Designing a helical minibinder against an ArsR-type HTH protein

The target is an HTH arsR-type domain-containing protein from Pseudomonadota.

Target sequence: MAKYDSKLDLLFSALSDPTRREILTRLSFGAASITELAEQHDMALPSFLKHLNKLEQAGLIHSEKNGRIRTCALAPDAFTPMQNWLSEQRAIWEQRLNQFDRYALELKRKRENETGSKN
Starting binder: MSIEEEKERLEREIEETLEAIREVRKKIYEIEESGDESMRARVKLFLYEFELFRLRQTLAGLMEALREVERRS

Structure prediction before any mutation:
């Protein structure tokens, strides 16, 4: 496994939760305080902070404290290599798209033929 | 559950997974064609590409399971 594969495990763990994906979507509109984010998710603050910590450990967000207010934002440069890797995987996979379309059609025909032949 | 019933279940799940892949690919295409380079569009694209990768892994697992069942029949 390459070095990026172990970082990808951390990424996939962080992204597997729908709350964390919603947090990323919200932060795509701009930075937000922890209080603002927590209000949008209707959960206890300690549980919400665990989500933020997972995102920060994965390098998807960072936070800054100004006085009593902690503000979260997307991590600008750390985000890009992960996105580039996903785009490369998609491009490789798309080269095989016609094979998958034909396979799906073959499965449908096979299922219909087996049902019809059981007369 | 019989071997034929297990095959049919796996084939149905594969078909459903391939359909989900087609839907996510459609959403990705729409973002790319829009020319929208905002952070909102970039995060949306990122999350769809992540979902596509997950669906591809699901597909690979289902295909391996089907091959195993077919070897036993």
């Amino acid at each position: 496994m390459a070095k990026y594969d172990s970082k990808l495990d951390l990424l996939f763990s962080a992204l597997s939760d729908p709350t964390r994906r919603e947090i990323l979507t919200r932060l795509s509109f701009g930075a937000a305080s922890i209080t603002e984010l927590a209000e949008q998710h209707d959960m206890a603050l300690p549980s919400f902070l665990k989500h933020l910590n997972k995102l920060e450990q994965a390098g998807l967000i960072h936070s800054e404290k100004n006085g009593r207010i902690r503000t979260c934002a997307l991590a600008p440069d750390a985000f890009t290599p992960m996105q580039n890797w996903l785009s490369e995987q998609r491009a490789i996979w798309e080269q095989r798209l016609n094979q998958f379309d034909r396979y799906a059609l073959e499965l449908k025909r096979k299922r219909e033929n087996e049902t019809g032949s059981k007369n | 559950m019989s071997i034929e019933e297990e095959k049919e279940r796996l084939e149905r799940e594969i078909e459903e997974t391939l359909e989900a892949i087609r839907e996510v690919r459609k959403k990705i295409y729409e973002i790319e064609e829009s020319g929208d380079e905002s952070m909102r569009a970039r995060v949306k694209l990122f999350l769809y590409e992540f979902e596509l990768f997950r669906l591809r892994q699901t597909l690979a697992g289902l295909m391996e399971a089907l091959r195993e069942v077919e070897r036993r029949s």

Nothing here was tested at the bench: the structures, and every effect on binding, are a model's predictions.

1. Phe50, on the binder's second helix, rests against the target's Phe12 and Leu15. Is Phe50Glu likely to make the binder stickier toward the target? No, the prediction is likely unchanged, so the starting design remains the running best. Glu50 still reaches Phe12 and Leu15. A charge beside two greasy residues would normally be a poor match, so this spot is probably open enough to tolerate one.

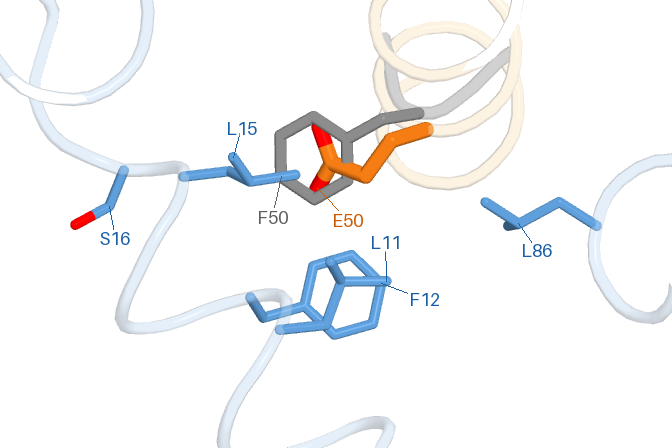
Phe50Glu beside the target's Phe12 and Leu15, with the old side chain in gray, the new one in orange and target residues in blue. These views use one predicted model apiece and draw its polar contacts as dashes; the text counts only contacts that most of the models share.

2. Leu18, on the first helix, touches the target's Phe100 and Ala104, while Met63, near the end of the second, touches Tyr103. Hypothetically, would Leu18Val + Met63Val make this binder worse at binding the target or better? Neither, by the model's estimate, and the running best stands. Val18 keeps Ala104 but loses Phe100, which Val63 now meets alongside Tyr103. One contact replacing another may explain the even result.

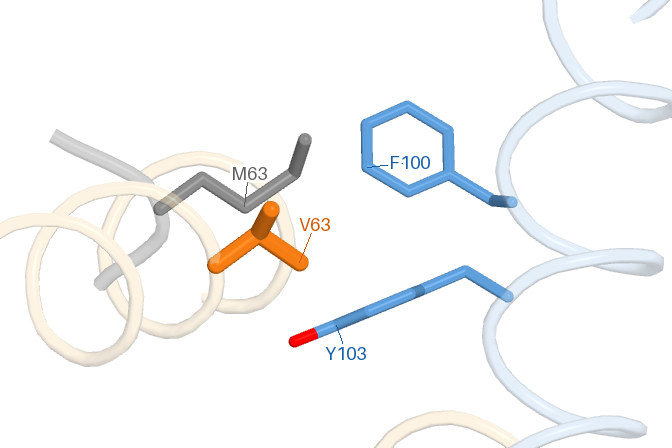
Met63Val near the target's Phe100 and Tyr103.

3. Arg40, early in the second helix, lies along the target's Ser28 and Phe29. In terms of binding, is the Arg40Pro variant an improvement or a regression over the running best? It is a predicted improvement, and Pro40 is carried forward. Pro40 touches the same two residues, and Ile14 on the first helix now also meets the target's Tyr103. These contacts alone don't clearly explain the gain. Perhaps a positive charge simply has little to do beside neutral Ser28 and Phe29.

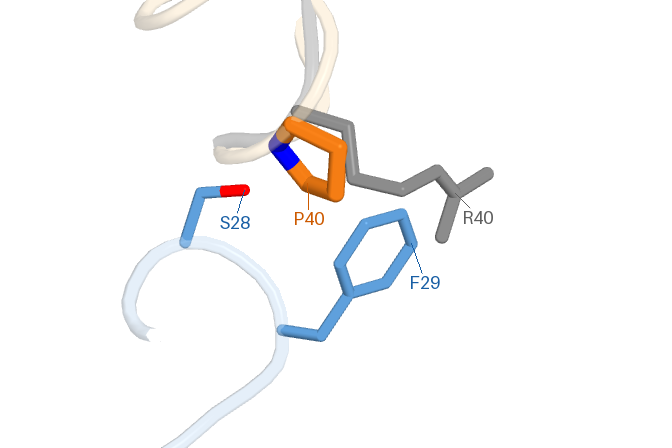
Arg40Pro against the target's Ser28 and Phe29.

4. What happens to binding in the Glu15Tyr + Arg25Gln + Met39Phe + Phe50Met variant? On the first helix, Glu15 touches the target's Leu107 and forms a salt bridge with Arg111, and Arg25 lies on Leu97. On the second, Met39 meets Ser28 and Leu74, and Phe50 meets Phe12 and Leu15. Binding likely goes down, and the running best is kept. Tyr15 now sits on Lys108 without the salt bridge, Gln25 has only a faint touch on Leu97, and Leu18 loses Phe100. Phe39 holds its contacts and Met50 adds Leu86. The lost salt bridge is a plausible cost, but the four mutations can't be separated.

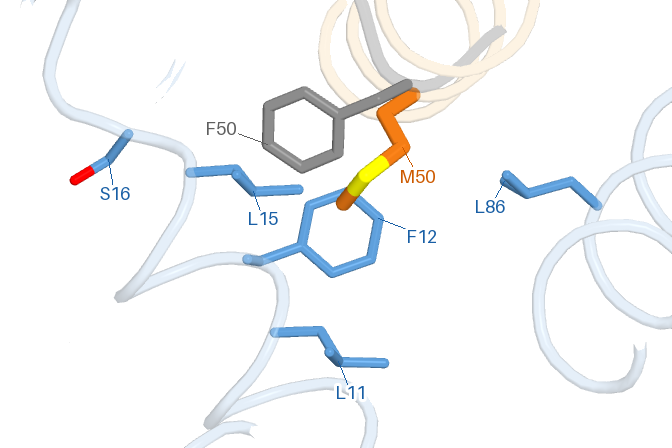
Phe50Met with the target's Phe12, Leu15 and Leu86.

5. On the second helix, Phe46 fills a greasy patch of the target made by Leu15, Phe79, Met82, Gln83 and Leu86, and Arg56 leans on Trp93. How does the Phe46Leu + Arg56Thr substitution alter the interaction between the binder and the target? The model expects it to be enhanced, and both mutations are carried forward. Leu46 keeps Phe79, Met82 and Gln83, and Thr56 keeps Trp93. Met39 gains Pro76 and Ala60 gains Trp93, though Glu49 loses a hydrogen bond to the backbone of Ser87. The smaller side chains may let their neighbors settle closer, but which mutation matters more is unknown.

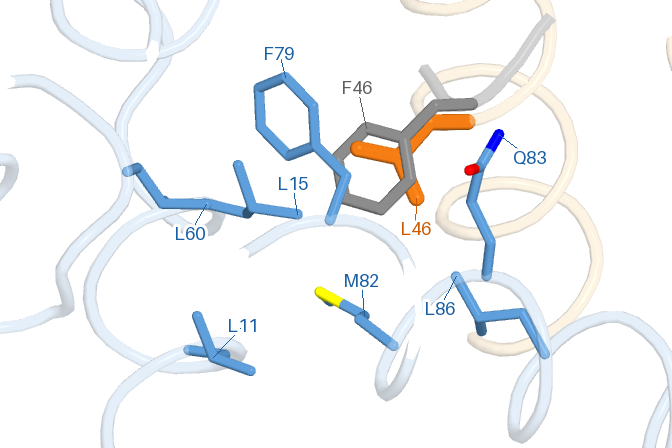
Phe46Leu with the target's Phe79, Met82 and Gln83.

6. Is Arg12Gln + Glu32Arg + Met39Phe + Ala60Asn likely to make the binder stickier toward the target? On the first helix, Arg12 has only a slight touch on the target's Arg111, and Glu32 forms a salt bridge with Arg90. On the second, Met39 covers Ser28, Leu74 and Pro76, and Ala60 sits on Trp93. No, it is likely much less sticky, and the running best stays. Arg32 now faces Arg90, positive against positive, which is probably part of the damage. Phe39 keeps only Ser28, Asn60 leaves Trp93 for a glancing touch on Arg96, and Gln12 changes little.

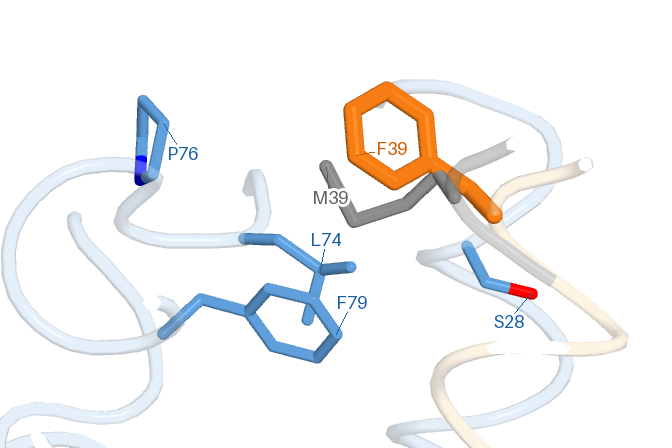
Met39Phe near the target's Ser28, Leu74 and Pro76.

7. On the first helix, Leu18 touches the target's Phe100 and Ala104, while Arg25 pairs with Glu94, hydrogen-bonds to Asn98 and lies on Leu97. On the second, Leu52 touches Arg90 and Thr56 touches Trp93. Hypothetically, would Leu18Phe + Arg25Tyr + Leu52Ile + Thr56Leu make this binder worse at binding the target or better? Worse, the model predicts, so none is kept. Phe18 moves onto Leu97, Phe100 and Asp101, and Leu56 adds Leu97, but Ile52 has no steady contact. Tyr25 touches Arg90, Glu94 and Leu97 without the salt bridge or the hydrogen bond. That loss of polar pairing is a likely contributor, in a set that can't be untangled.

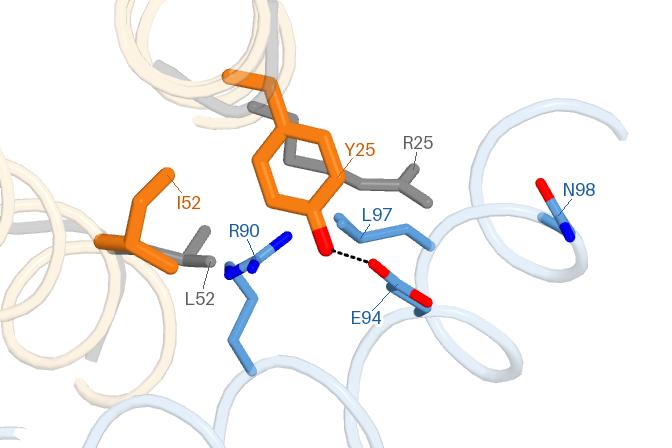
Arg25Tyr and Leu52Ile near the target's Arg90, Glu94, Leu97 and Asn98.

8. Met63 now touches both Phe100 and Tyr103 of the target. In terms of binding, is the Met63Phe variant an improvement or a regression over the running best? Neither; it is predicted to perform on par, and Met63 stays. Phe63 meets the same two aromatic residues. One greasy side chain seems to serve about as well as another here.

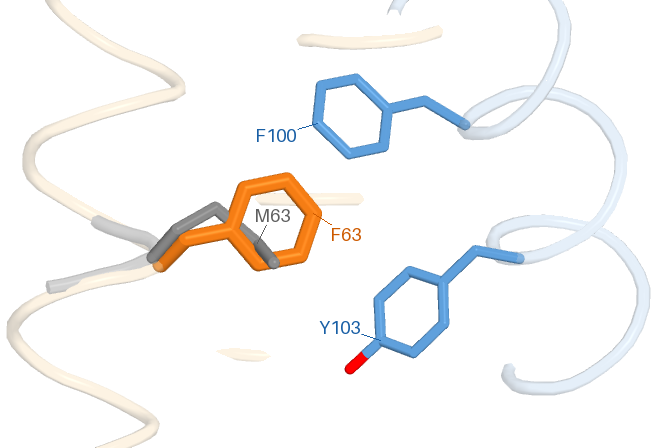
Met63Phe against the target's Phe100 and Tyr103.

9. What happens to binding in the Arg12Thr + Arg42Lys + Leu47Lys + Phe53Lys variant? Arg12 and Arg42 graze the target, at Arg111 and at Pro76 and Gln83. On the second helix, Leu47 lies on Arg21, and Phe53 sits among Phe12, Trp85, Leu86 and Gln89. Binding likely goes down, by a wide margin, and the running best is unchanged. Lys47 hydrogen-bonds to Thr25 but leaves Arg21, and Lys53 keeps only Trp85 and Gln89. Thr12 and Lys42 still only graze. Putting positive charges where greasy side chains sat, one of them close to Arg21, is the likeliest trouble.

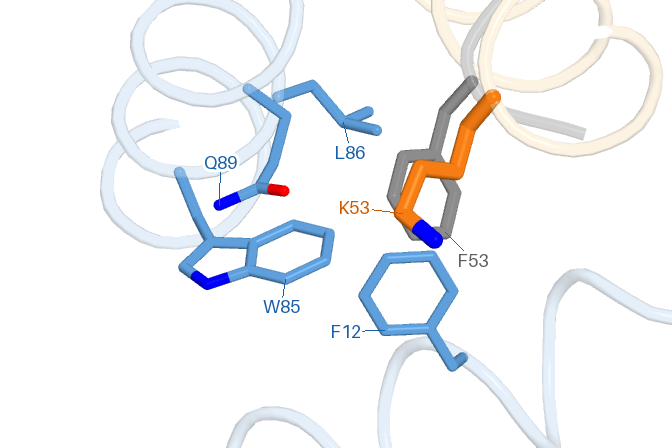
Phe53Lys near the target's Phe12, Trp85, Leu86 and Gln89.

10. How does the Lys7Arg + Tyr29Arg + Met39Leu + Pro40Arg substitution alter the interaction between the binder and the target? On the first helix, Lys7 sits near the target's Lys110, a like charge, and Tyr29 hydrogen-bonds to Glu94. On the second, Met39 covers Ser28, Leu74 and Pro76, and Pro40 covers Ser28 and Phe29. The model expects the interaction to be left unaltered, and the running best stands. Arg29 has no steady contact and Leu39 loses Pro76, while Arg40 touches what Pro40 touched and Arg7 only grazes Lys110. Small effects may cancel, so Pro40's advantage is not shown to hold in every setting.

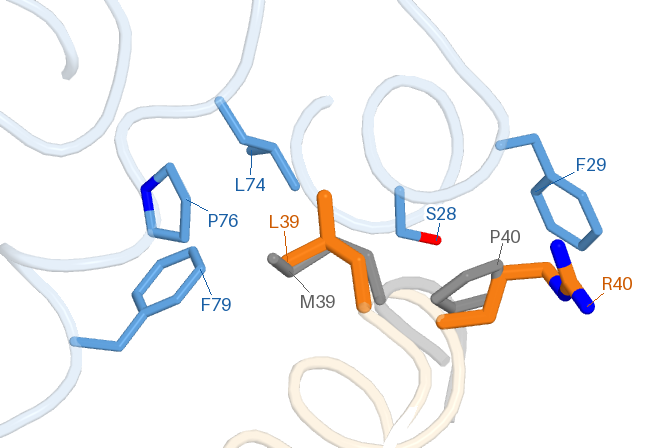
Met39Leu and Pro40Arg near the target's Ser28, Phe29, Leu74 and Pro76.

11. All four changes here are on the second helix. Pro40 touches the target's Ser28 and Phe29, Glu49 lies on Leu86 and pairs with Arg90, Arg54 sits near the like-charged Arg21, and Thr56 meets Trp93. Is Pro40Arg + Glu49Asn + Arg54Glu + Thr56Tyr likely to make the binder stickier toward the target? No, it is likely less sticky, and the running best is kept. Asn49 keeps Leu86 but loses the salt bridge, a probable cost. Glu54 escapes the like charge yet finds only a light touch on Ser16. Arg40 holds its contacts and Tyr56 adds Leu97, while Leu18 loses Phe100.

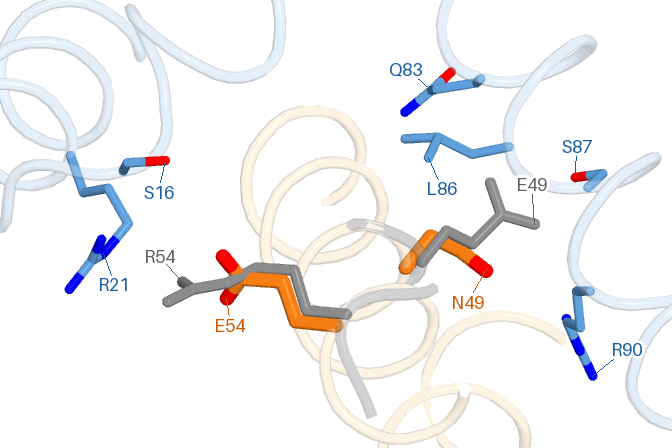
Glu49Asn and Arg54Glu near the target's Arg21, Leu86 and Arg90.

12. Arg12 just grazes the target's Arg111, and Glu49 touches Leu86 and pairs with Arg90. Hypothetically, would Arg12Tyr + Glu49Leu make this binder worse at binding the target or better? Neither better nor worse, according to the prediction, and the running best stays. Leu49 gives up the salt bridge but still lies on Leu86 and Arg90, and Tyr12 grazes as before. Greasy contact may be making up for the lost charge pair.

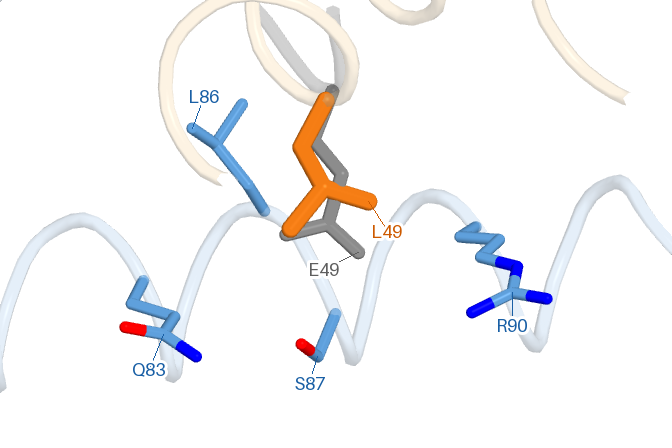
Glu49Leu with the target's Leu86 and Arg90.

13. In terms of binding, is the Glu15Leu + Arg42Val + Phe50Tyr + Phe53His variant an improvement or a regression over the running best? Glu15 touches the target's Lys108 and pairs with Arg111, and Arg42 grazes Pro76 and Gln83. Phe50 meets Phe12, Leu15, Ser16 and Met82, and Phe53 meets Phe12, Trp85, Leu86 and Gln89. It is a predicted improvement, and all four are carried forward. Leu15 swaps the salt bridge for contact with Ala104, Leu107 and Lys108, a greasier fit that may help. Tyr50 reaches Arg21 while keeping Phe12 and Leu15, His53 keeps Trp85 and Leu86, and Val42 still grazes Gln83. No single mutation can claim the gain.

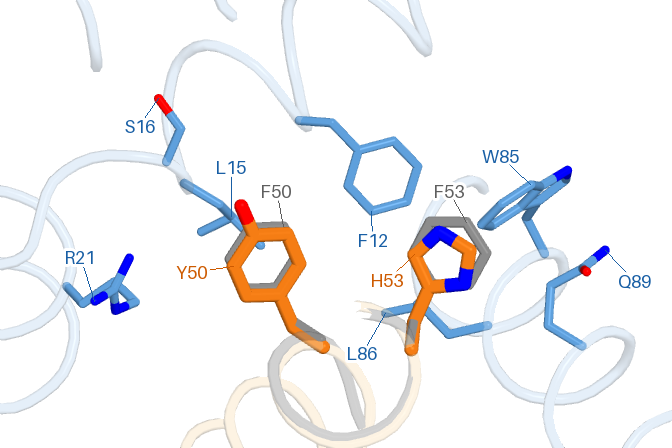
Phe50Tyr and Phe53His near the target's Phe12, Leu15, Arg21, Trp85 and Leu86.

14. Met63 still rests on the target's Phe100 and Tyr103. What happens to binding in the Met63Tyr variant? It likely stays put, and Met63 is retained. Tyr63 keeps Phe100 but not Tyr103, and Leu18 loses Ala104. The contacts look a little poorer without the prediction shifting, so they don't fully account for the result.

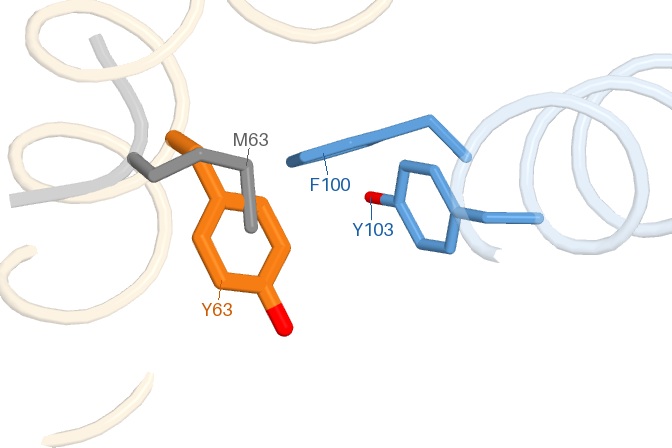
Met63Tyr near the target's Phe100 and Tyr103.

15. How does the Leu15Phe + Glu19Arg + Leu46Gln + Leu47Glu substitution alter the interaction between the binder and the target? On the first helix, Leu15 touches the target's Ala104, Leu107 and Lys108, and Glu19 pairs with Lys108. On the second, Leu46 covers Phe79, Met82 and Gln83, and Leu47 lies on Arg21. The interaction is predicted to be greatly diminished, and the running best stands. Phe15 shifts to Lys108 and Arg111, Arg19 loses its salt bridge and all steady contact, and Glu47 hydrogen-bonds to Thr25 instead of covering Arg21. Gln46 touches the same residues as before, but a polar side chain suits that greasy patch poorly. Several of these losses probably add up.

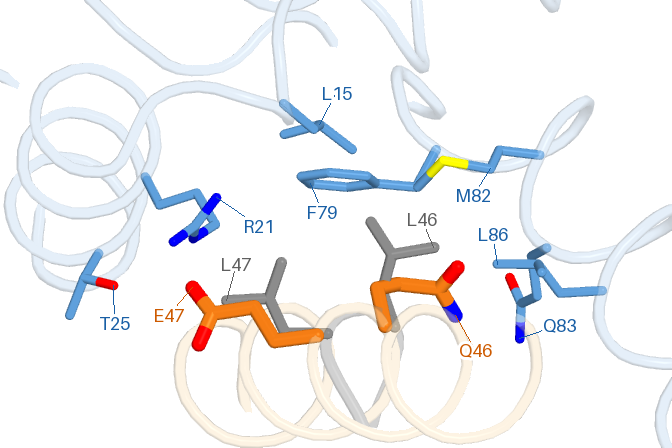
Leu46Gln and Leu47Glu near the target's Arg21, Thr25, Phe79, Met82 and Gln83.

16. Is Glu8Asn + Leu15Ile + Pro40Ile + Leu59Ile likely to make the binder stickier toward the target? Glu8 sits near the target's like-charged Glu114, Leu15 touches Ala104, Leu107 and Lys108, Pro40 touches Ser28 and Phe29, and Leu59 touches Phe100. No, it is likely less sticky, and the running best is kept. Asn8 makes a hydrogen bond to Arg111 through its backbone, Ile59 adds Trp93, and Ile40 holds its contacts. Ile15 loses Ala104, Met63 loses Phe100, and the binder's Arg12 now crowds Arg111, positive near positive. Those changes may outweigh the gains, but the cause is not isolated.

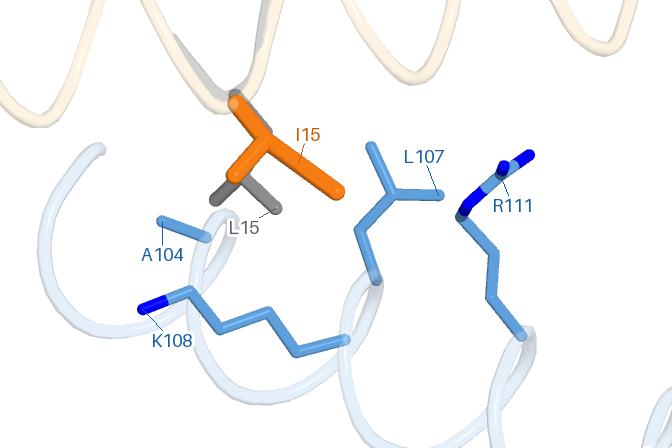
Leu15Ile near the target's Ala104, Leu107 and Lys108.

17. Leu47, on the second helix, lies over the target's Arg21. Hypothetically, would Leu47Ala make this binder worse at binding the target or better? Worse, and by a large margin in the model's estimate, so Leu47 stays. Ala47 has no steady contact with the target. As this mutation stands alone, the predicted loss belongs to it, most likely because the short side chain can't reach Arg21.

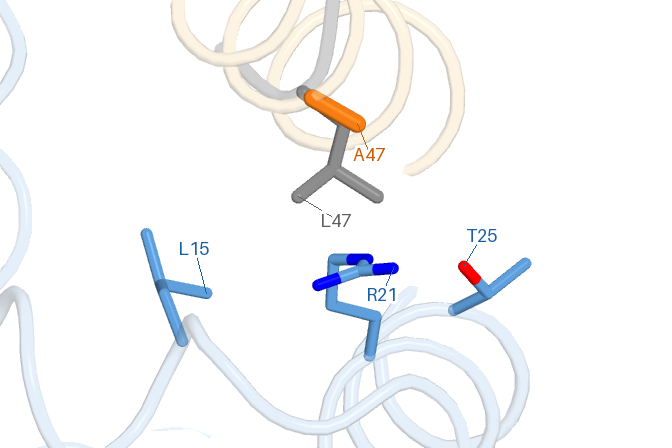
Leu47Ala near the target's Arg21.

The overall best is therefore the design from step 13. It carries Glu15Leu, Arg40Pro, Arg42Val, Phe46Leu, Phe50Tyr, Phe53His and Arg56Thr, and is predicted to bind far better than the starting binder.

Final binder: MSIEEEKERLEREILETLEAIREVRKKIYEIEESGDESMPAVVKLLLYEYELHRLTQTLAGLMEALREVERRS

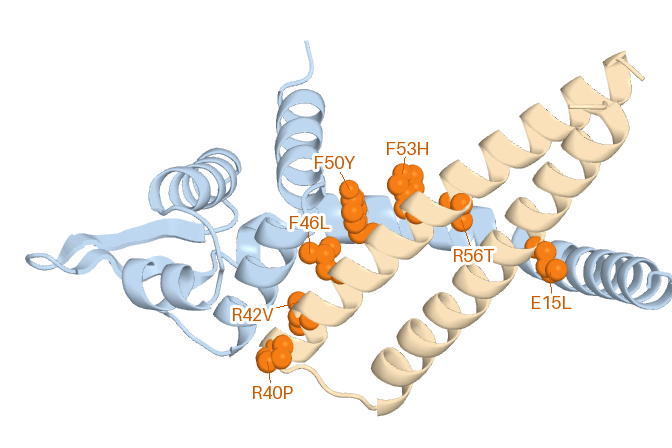
The whole final complex, with the target in pale blue, the binder in pale orange and the side chains that differ from the start as orange spheres.

What does this target want from a binder? The predictions favor a greasy second helix. Position 47 is the clearest case: it wants leucine over the target's Arg21, since alanine alone is costly and lysine and glutamate appear only in sets that fare far worse. Position 46 seems to want a nonpolar side chain against Phe79 and Met82, with leucine in the best design. Position 63 is forgiving: methionine, phenylalanine and tyrosine perform alike, as does valine alongside a second change.

Around Trp85 and Leu86, position 53 accepts histidine in a winning set, while lysine sits in a badly losing one. Position 50 tolerates even glutamate. Proline at 40 helps when tested alone, though a set that restores arginine draws level.

On the first helix, leucine at 15 belongs to the best design, and tyrosine, phenylalanine and isoleucine there all come in losing sets. Acidic residues at 19 and 32 suit the target's Lys108 and Arg90, and arginine at 25 suits Glu94. At 49, glutamate or leucine seems workable, asparagine less so.

The main things to avoid are arginine at 19 or 32, facing the target's positive charges, and polar or shortened side chains at 47. Most of this advice beyond positions 47 and 63 rests on mutations made together, so treat it as a lead to test one change at a time.